Redesigning a nanobody against a Tsi6 domain-containing protein

Our target is a Tsi6 domain-containing protein from Gammaproteobacteria. The site is a mostly helical surface with adjoining loops, where leucines and tyrosines lie among charged and polar side chains.

Here is the target sequence: MISEADWKHFKQVKADALDKCCQQVLDGVRKGIDNPELSNHAKYLYLYELIENSDKRIANIFDYNARSKAMLQLALMKSDSLLEAKQISGFSDELQSFINSHD

And here is our starting binder, a nanobody: EVQLVESGGGVVQPGGSLRLSCAASGFTSSFYLTYWYRQAAGIERELIASISSKGWTYYVDSVKGRFTISRDNSENTMYLQMNSLRAEDTGLYYCARLVVDLKNPSELSTYWGQGTLVTVSS

In silico complex, binder last:
């Protein structure tokens, strides 16, 4: 389905999107720790739930390394706002159109 | 529209029991954590119990062994069973829900019910 050039660019874009997703999770961790309405135990429960649910989300988006899954993963990354415009512009026009058709 | 509605408060003698309910509706978020707070007159509200999505429970020392938090299978209703009630348990009891969107986890939202009054008097 995707070209060799698109596959090579996809691997870099995927690594960058994963790091962005992890940064978002870490921002949520800081917000929970700083929340004055939570006791220490409530903060612990919040962090546990945040990390566990984030790990499931990360697995669903990023756990495949197969070329056949690349278009699905790009759609998921786009709908989660994990792709930047210059990353998208590095793909073929056909693939850009596919990505931009997703929320 | 999101709502949390507490019920089950009332007047009870010391040593008595009450069961509070917290019914949730309109929530569509990725996940949430649910808590019970109470507020006695002239005092800031305090967290007294919580339950995680895994069923892990927390209780402050003053209620431990006397109060039990639980939820039904639907996760739409949470309960607080209060036994061996004391005068110092008198107050307004709130449920609260901390809602997290996994796409924007730094944007935490806390929703509160209106509260249900518990009065423990002889």
């Amino acid at each position: 389905m995707i070209s060799e050039a698109d596959w090579k660019h996809f691997k870099q874009v995927k690594a960058d999107a994963l790091d962005k997703c992890c940064q978002q999770v870490l921002d949520g961790v800081r917000k929970g720790i700083d929340n004055p309405e939570l006791s220490n135990h409530a903060k612990y429960l919040y962090l546990y739930e945040l990390i566990e649910n984030s790990d499931k989300r990360i697995a669903n988006i990023f756990d495949y390394n197969a070329r056949s899954k690349a278009m699905l993963q790009l759609a998921l990354m786009k709908s989660d706002s994990l792709l930047e415009a210059k990353q998208i512009s590095g793909f073929s026009d056909e693939l850009q159109s596919f990505i931009n058709s997703h929320d | 529209e999101v709502q949390l509605v507490e019920s089950g408060g009332g007047v009870v003698q010391p040593g008595g029991s009450l069961r509070l309910s917290c019914a949730a509706s309109g929530f569509t978020s990725s996940f949430y954590l649910t808590y019970w707070y109470r507020q006695a007159a002239g005092i800031e509200r305090e967290l007294i119990a919580s339950i995680s999505s895994k069923g892990w429970t927390y209780y402050v020392d003053s209620v431990k062994g006397r109060f039990t938090i639980s939820r039904d299978n639907s996760e739409n209703t949470m309960y607080l069973q209060m036994n061996s009630l004391r005068a110092e348990d008198t107050g307004l009891y709130y449920c609260a829900r901390l809602v997290v969107d996994l796409k924007n986890p730094s944007e935490l939202s806390t929703y509160w019910g209106q509260g249900t009054l518990v009065t423990v008097s002889s």

We number each chain sequentially, without an antibody numbering scheme. All the structures and binding changes come from computer prediction, not from laboratory measurement. Each step makes replacements in the current lead, the best design so far, and is judged against it.

1. We begin in the binder's CDR3 with K103R, and computed binding is essentially unchanged. Lys103 forms a salt bridge with the target's Asp80. Arginine keeps the positive charge, but there is no reliable pose to show whether the bridge survives. We keep lysine.

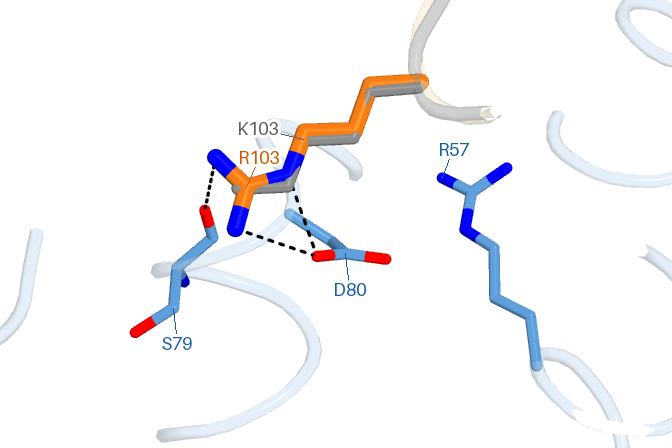
K103R is shown with the old side chain in gray, the new one in orange, and the target's Arg57, Ser79 and Asp80 in blue. Dashes in these pictures mark polar contacts in a single prediction; the description keeps to bonds found in a majority of the models.

2. W56M, in CDR2, ranks about the same. Tryptophan lies against the target's Tyr44, Leu45 and Tyr48, while methionine reaches only Tyr48. The binder's Leu33 and Tyr58 pick up the contact with Leu45, which may compensate. The current lead stays.

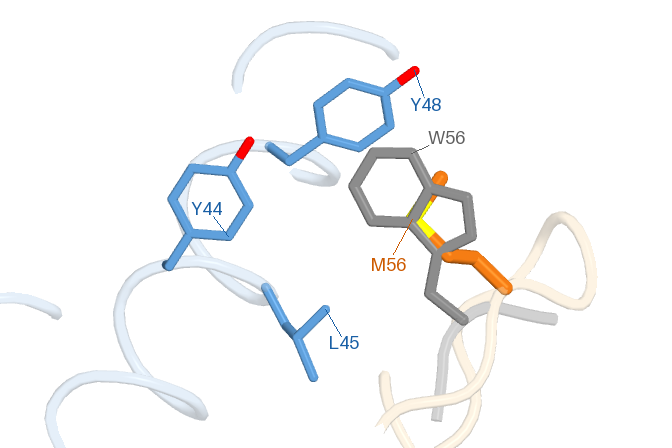
W56M is shown beside the target's Tyr44, Leu45 and Tyr48.

3. F31M, in CDR1, is predicted to improve binding. Phenylalanine rests on the target's Glu49, Leu50 and Asn53, and methionine keeps these contacts while adding Tyr46. A flexible nonpolar chain may follow this helix better than a rigid ring does. We carry Met31 forward.

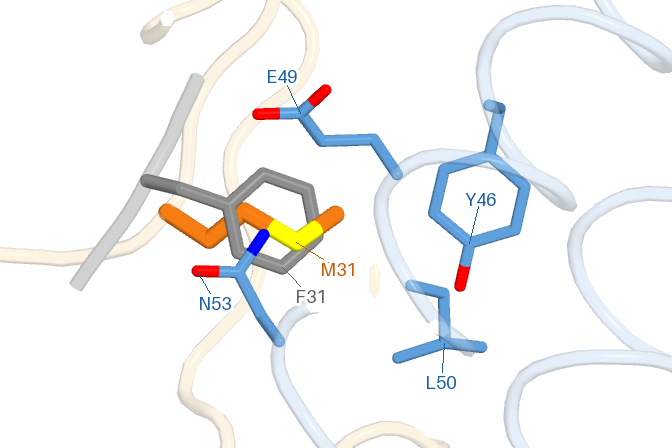
F31M is shown with the target's Tyr46, Glu49, Leu50 and Asn53.

4. With S106L, in CDR3, computed binding goes down. Serine sits against the target's Asp27 and Lys31, and the leucine variant cannot be placed with confidence. A larger, greasy side chain plausibly suits these charged neighbours poorly. Serine stays.

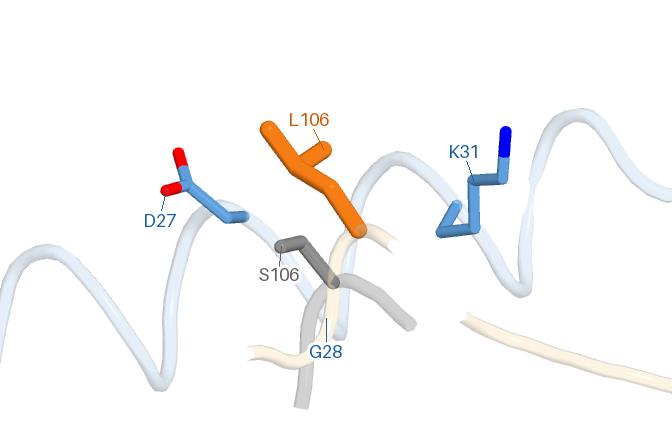
S106L is shown near the target's Asp27, Gly28 and Lys31.

5. Y58T in CDR2 and K103W in CDR3 together rank far lower. In the current lead, Tyr58 touches the target's His41, while Lys103 pairs with the target's Asp80 and hydrogen-bonds to its Ser79 backbone. Losing either the ring or the charge could matter, but the variant's pose is uncertain and we cannot divide the blame. Both replacements are dropped.

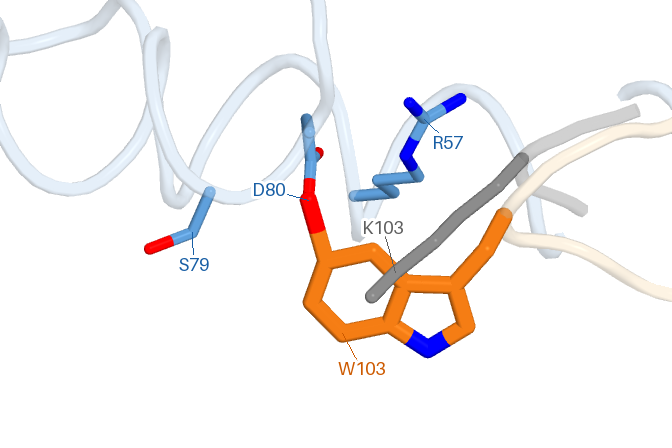
K103W is shown with the target's Arg57, Ser79 and Asp80.

6. With S53D and W56R, both in CDR2, the design is predicted to bind more tightly. Trp56 has no steady contact in the current lead, whereas arginine lies along the target's Tyr48 and forms salt bridges with its Glu49 and Glu52. The binder's Asp53 looks less comfortable, exchanging serine's hydrogen bond to Glu49 for a close approach of negative charges. The salt bridges may outweigh that repulsion, though this step does not separate the replacements. We keep both.

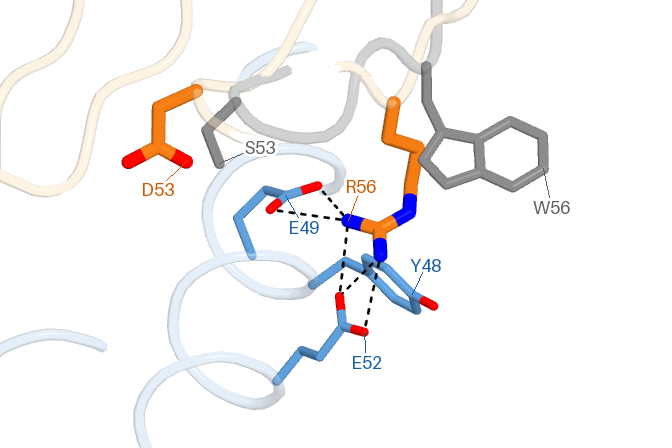
W56R and S53D are shown with the target's Tyr48, Glu49 and Glu52.

7. P105Y, in CDR3, is predicted to impair binding. Proline touches the target's Gln24 and Gly28, while tyrosine spreads across Gln24, Val25, Leu50, Asn53, Ser54 and Arg57. Meanwhile, the binder's Lys103 loses its salt bridge to the target's Asp80, and its Thr110 loses contact with the target's Glu37. Perhaps these losses offset the wider footprint. The current lead keeps proline.

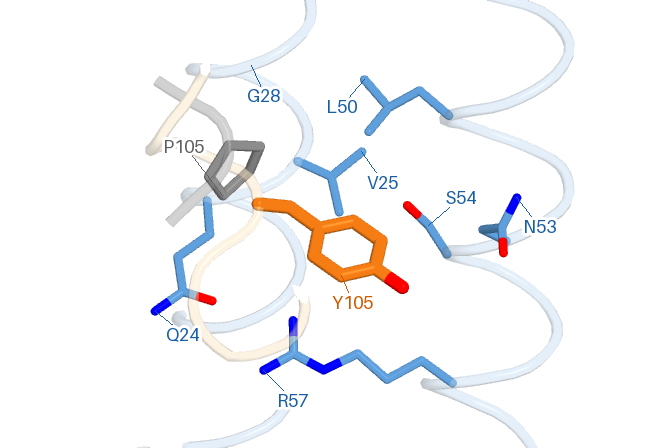
P105Y is shown among target residues including Gln24, Val25, Leu50 and Arg57.

8. R56N, back in CDR2, is expected to give a weaker binder. Asparagine hydrogen-bonds to the target's Glu49, but it is short and neutral, and gives up the salt bridges to Glu49 and Glu52 along with the Tyr48 contact. This single replacement suggests that arginine itself contributes, and it stays.

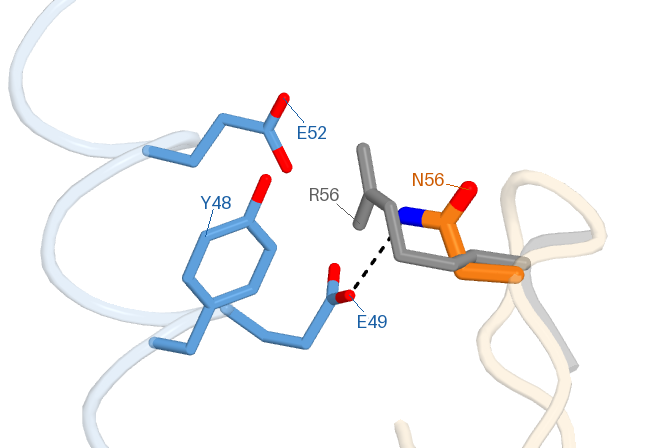
R56N is shown beside the target's Tyr48, Glu49 and Glu52.

9. With M31Y, in CDR1, computed binding goes down sharply. Tyrosine makes hydrogen bonds to the target's Glu49 and Asn53, but lacks methionine's contacts with Tyr46 and Leu50. The new polar bonds apparently cannot replace that hydrophobic fit, so we keep methionine.

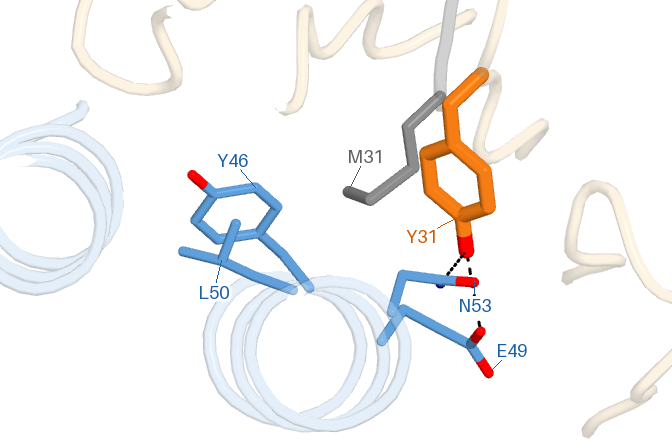
M31Y is shown with the target's Tyr46, Glu49, Leu50 and Asn53.

10. L33D, also in CDR1, ranks far lower. Leucine nestles against the target's Leu45 and Glu49, and the aspartate variant yields no dependable pose. A negative charge beside a nonpolar residue and another acid is a likely cause. Leucine stays.

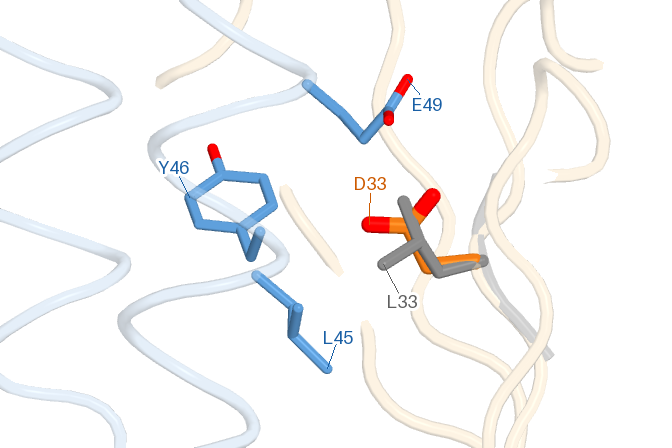
L33D is shown near the target's Leu45, Tyr46 and Glu49.

11. P105N, in CDR3, is expected to make a stronger binder. Proline's contacts with the target's Gln24 and Gly28 give way to a hydrogen bond from the binder's backbone to the target's Lys31. Elsewhere, the binder's Leu33 and Tyr35 gain contacts with the target's Tyr46 and Leu38 respectively, while its Leu102 lets go of the target's Asn53 and Arg57. Removing proline's constraint may let the loop settle differently. This becomes the current lead.

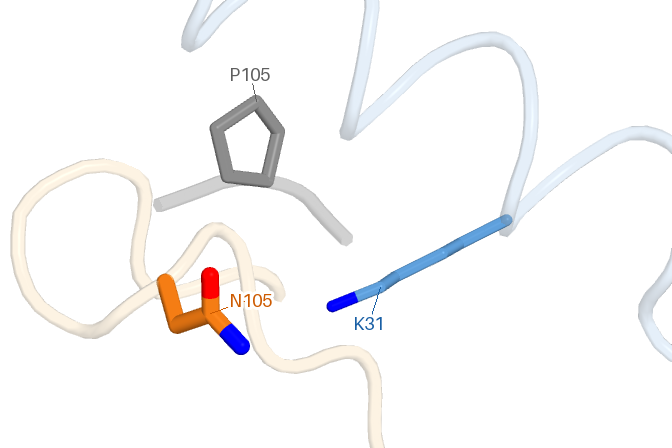
P105N is shown near the target's Lys31, with the old binder laid onto the new pose.

12. L98H and T110R, toward opposite ends of CDR3, are predicted to impair binding greatly. Leu98 lies against the target's Leu38 and Tyr46, while the binder's Thr110 hydrogen-bonds to the target's Asn35 and touches Glu37. We have no trustworthy pose for the variant. Histidine's polarity or arginine's bulk could be responsible, and we keep neither.

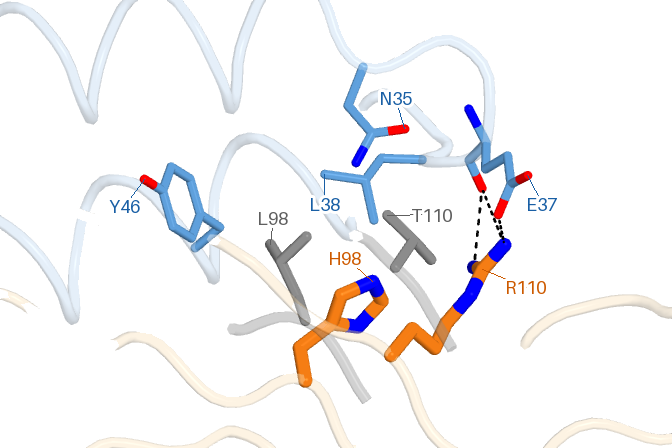
T110R and L98H are shown with the target's Asn35, Glu37, Leu38 and Tyr46.

13. With M31N in CDR1 and T110H in CDR3, the design is predicted to bind more weakly. Asparagine only grazes the target's Asn53, abandoning the rest of methionine's patch. Histidine trades threonine's hydrogen bond to the target's Asn35 for one to Glu37, and also reaches Leu38. Lost packing at binder position 31 would agree with step 9, although histidine may share the blame. Neither is carried forward.

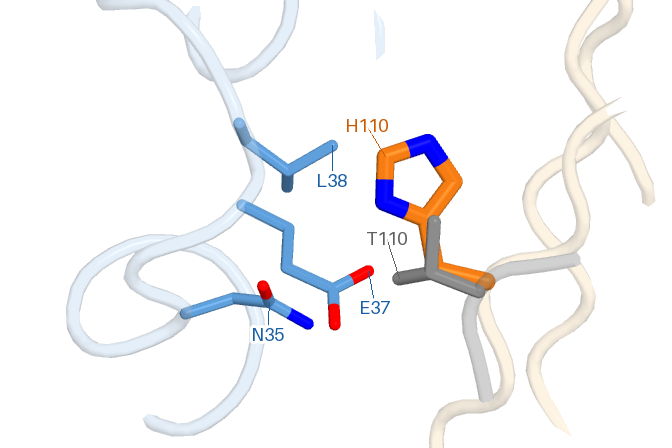
T110H is shown beside the target's Asn35, Glu37 and Leu38.

14. N105Y, E107K and L108V come together in CDR3, and computed binding goes up. Tyr105 gives up the backbone bond to the target's Lys31 and covers its Val25, Leu50, Asn53, Ser54 and Arg57. Binder position 107 merely brushes Lys31 with either charge. Valine keeps leucine's contact with Lys31 but releases the target's Asn35 and Tyr46. Recall that tyrosine ranks below proline in step 7, so its value may depend on its neighbours. All three replacements go forward.

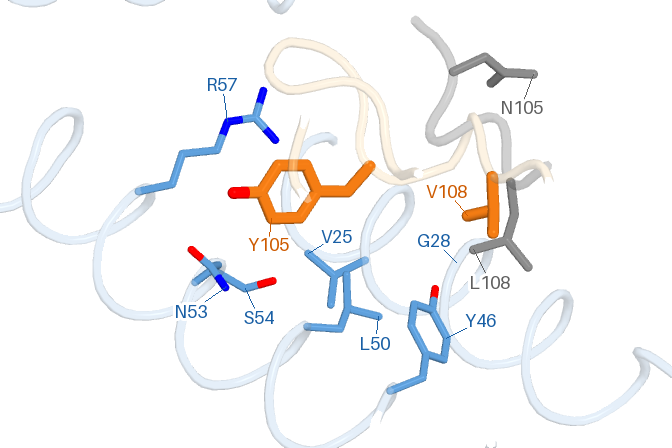
N105Y and L108V are shown with target residues including Val25, Tyr46, Leu50 and Arg57, with the old binder laid onto the new pose.

15. S52K in CDR2, with V108E and T110N in CDR3, is expected to give a much weaker binder. In the current lead, Ser52 touches the target's Glu49, Val108 touches its Lys31, and Thr110 hydrogen-bonds to its Asn35. The new charges look complementary on paper, yet no reliable pose emerges, and the contacts leave the cause unexplained. We discard all three.

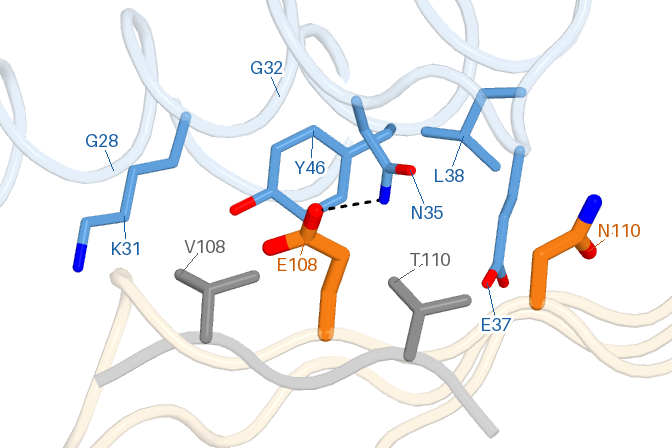
V108E and T110N are shown with target residues including Lys31, Asn35 and Glu37.

16. R56K, in CDR2, ranks lower. Lysine leans on the target's Leu45 and Tyr48, but does not reproduce arginine's salt bridges to Glu49 and Glu52. A new bridge between the binder's Arg45 and the target's Glu37 does not rescue it. Alongside step 8, this suggests that arginine's reach and broad guanidinium group matter as well as its charge. Arg56 stays.

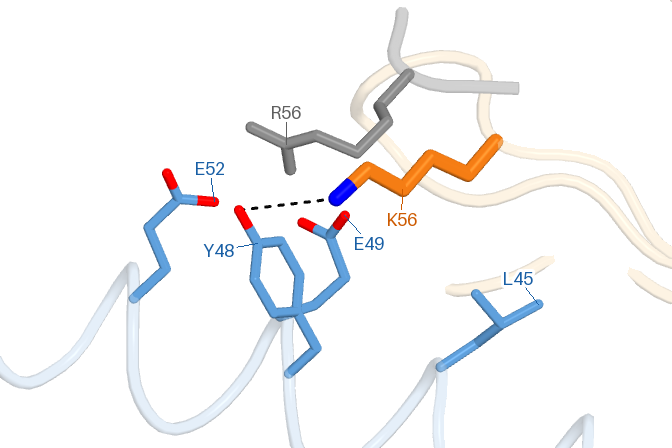
R56K is shown with the target's Leu45, Tyr48, Glu49 and Glu52.

17. V108L restores the original CDR3 residue and is predicted to impair binding. Leucine keeps the contact with the target's Lys31 and regains Tyr46, but the binder's Lys103 loses touch with the target's Asp80. This isolates valine as helpful in the current lead, perhaps because its smaller size lets the loop seat better. We keep it.

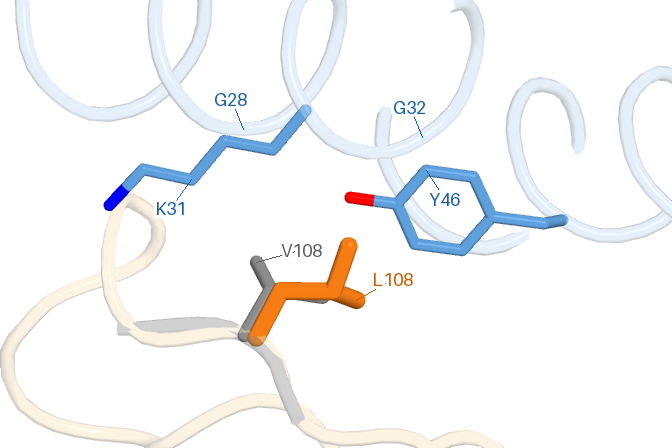
V108L is shown near the target's Gly28, Lys31, Gly32 and Tyr46.

18. With T34M in CDR1 and Y105P in CDR3, the design is predicted to bind far more weakly. Binder position 34 has no consistent target contact before or after. Proline touches only the target's Gln24, giving up tyrosine's broad patch, although the binder's Lys103 regains its salt bridge. Losing tyrosine is the visible explanation, but we cannot exclude an indirect effect of Met34. Both replacements are dropped.

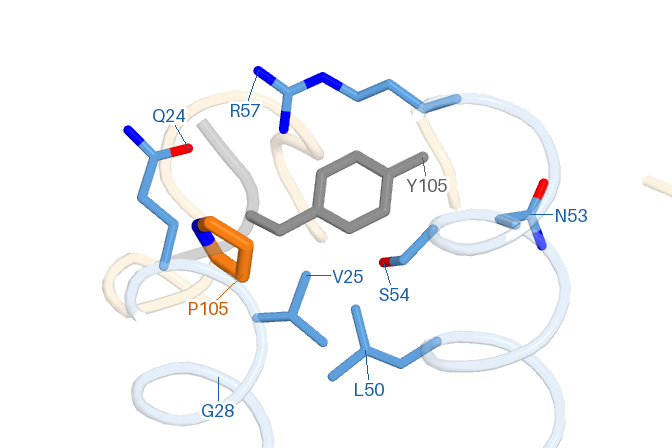
Y105P is shown among target residues including Gln24, Val25, Leu50 and Arg57.

Our best design, then, comes from step 14 and carries F31M, S53D, W56R, P105Y, E107K and L108V. It ranks far higher than the start, and its interface is predicted with confidence.

Here is its sequence: EVQLVESGGGVVQPGGSLRLSCAASGFTSSMYLTYWYRQAAGIERELIASISDKGRTYYVDSVKGRFTISRDNSENTMYLQMNSLRAEDTGLYYCARLVVDLKNYSKVSTYWGQGTLVTVSS

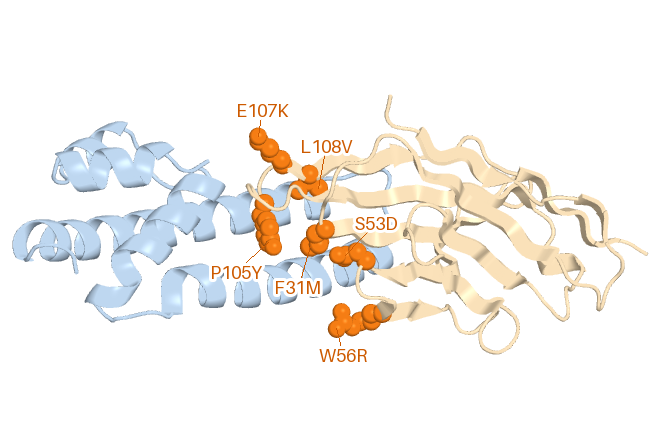
The final complex is shown with the target in pale blue, the binder in pale orange, and side chains that differ from the start as orange spheres.

So what does this target want? In CDR1, the predictions favor flexible Met31 and nonpolar Leu33 against the target helix bearing Leu45, Tyr46 and Leu50. In CDR2, they favor Arg56, bridging the target's Glu49 and Glu52, over asparagine or lysine. In CDR3, they favor a broad Tyr105 when compact Val108 and Lys107 accompany it, though neither Lys107 nor CDR2's Asp53 is tested alone. The binder's Tyr58, Leu98, Lys103 and Thr110 add supporting contacts whose individual worth is less certain.

The predictions argue against an aromatic ring at binder position 31, an acid at 33 and leucine at 106. They also warn us against trusting a larger contact patch or a matching charge without checking what happens across the rest of the interface.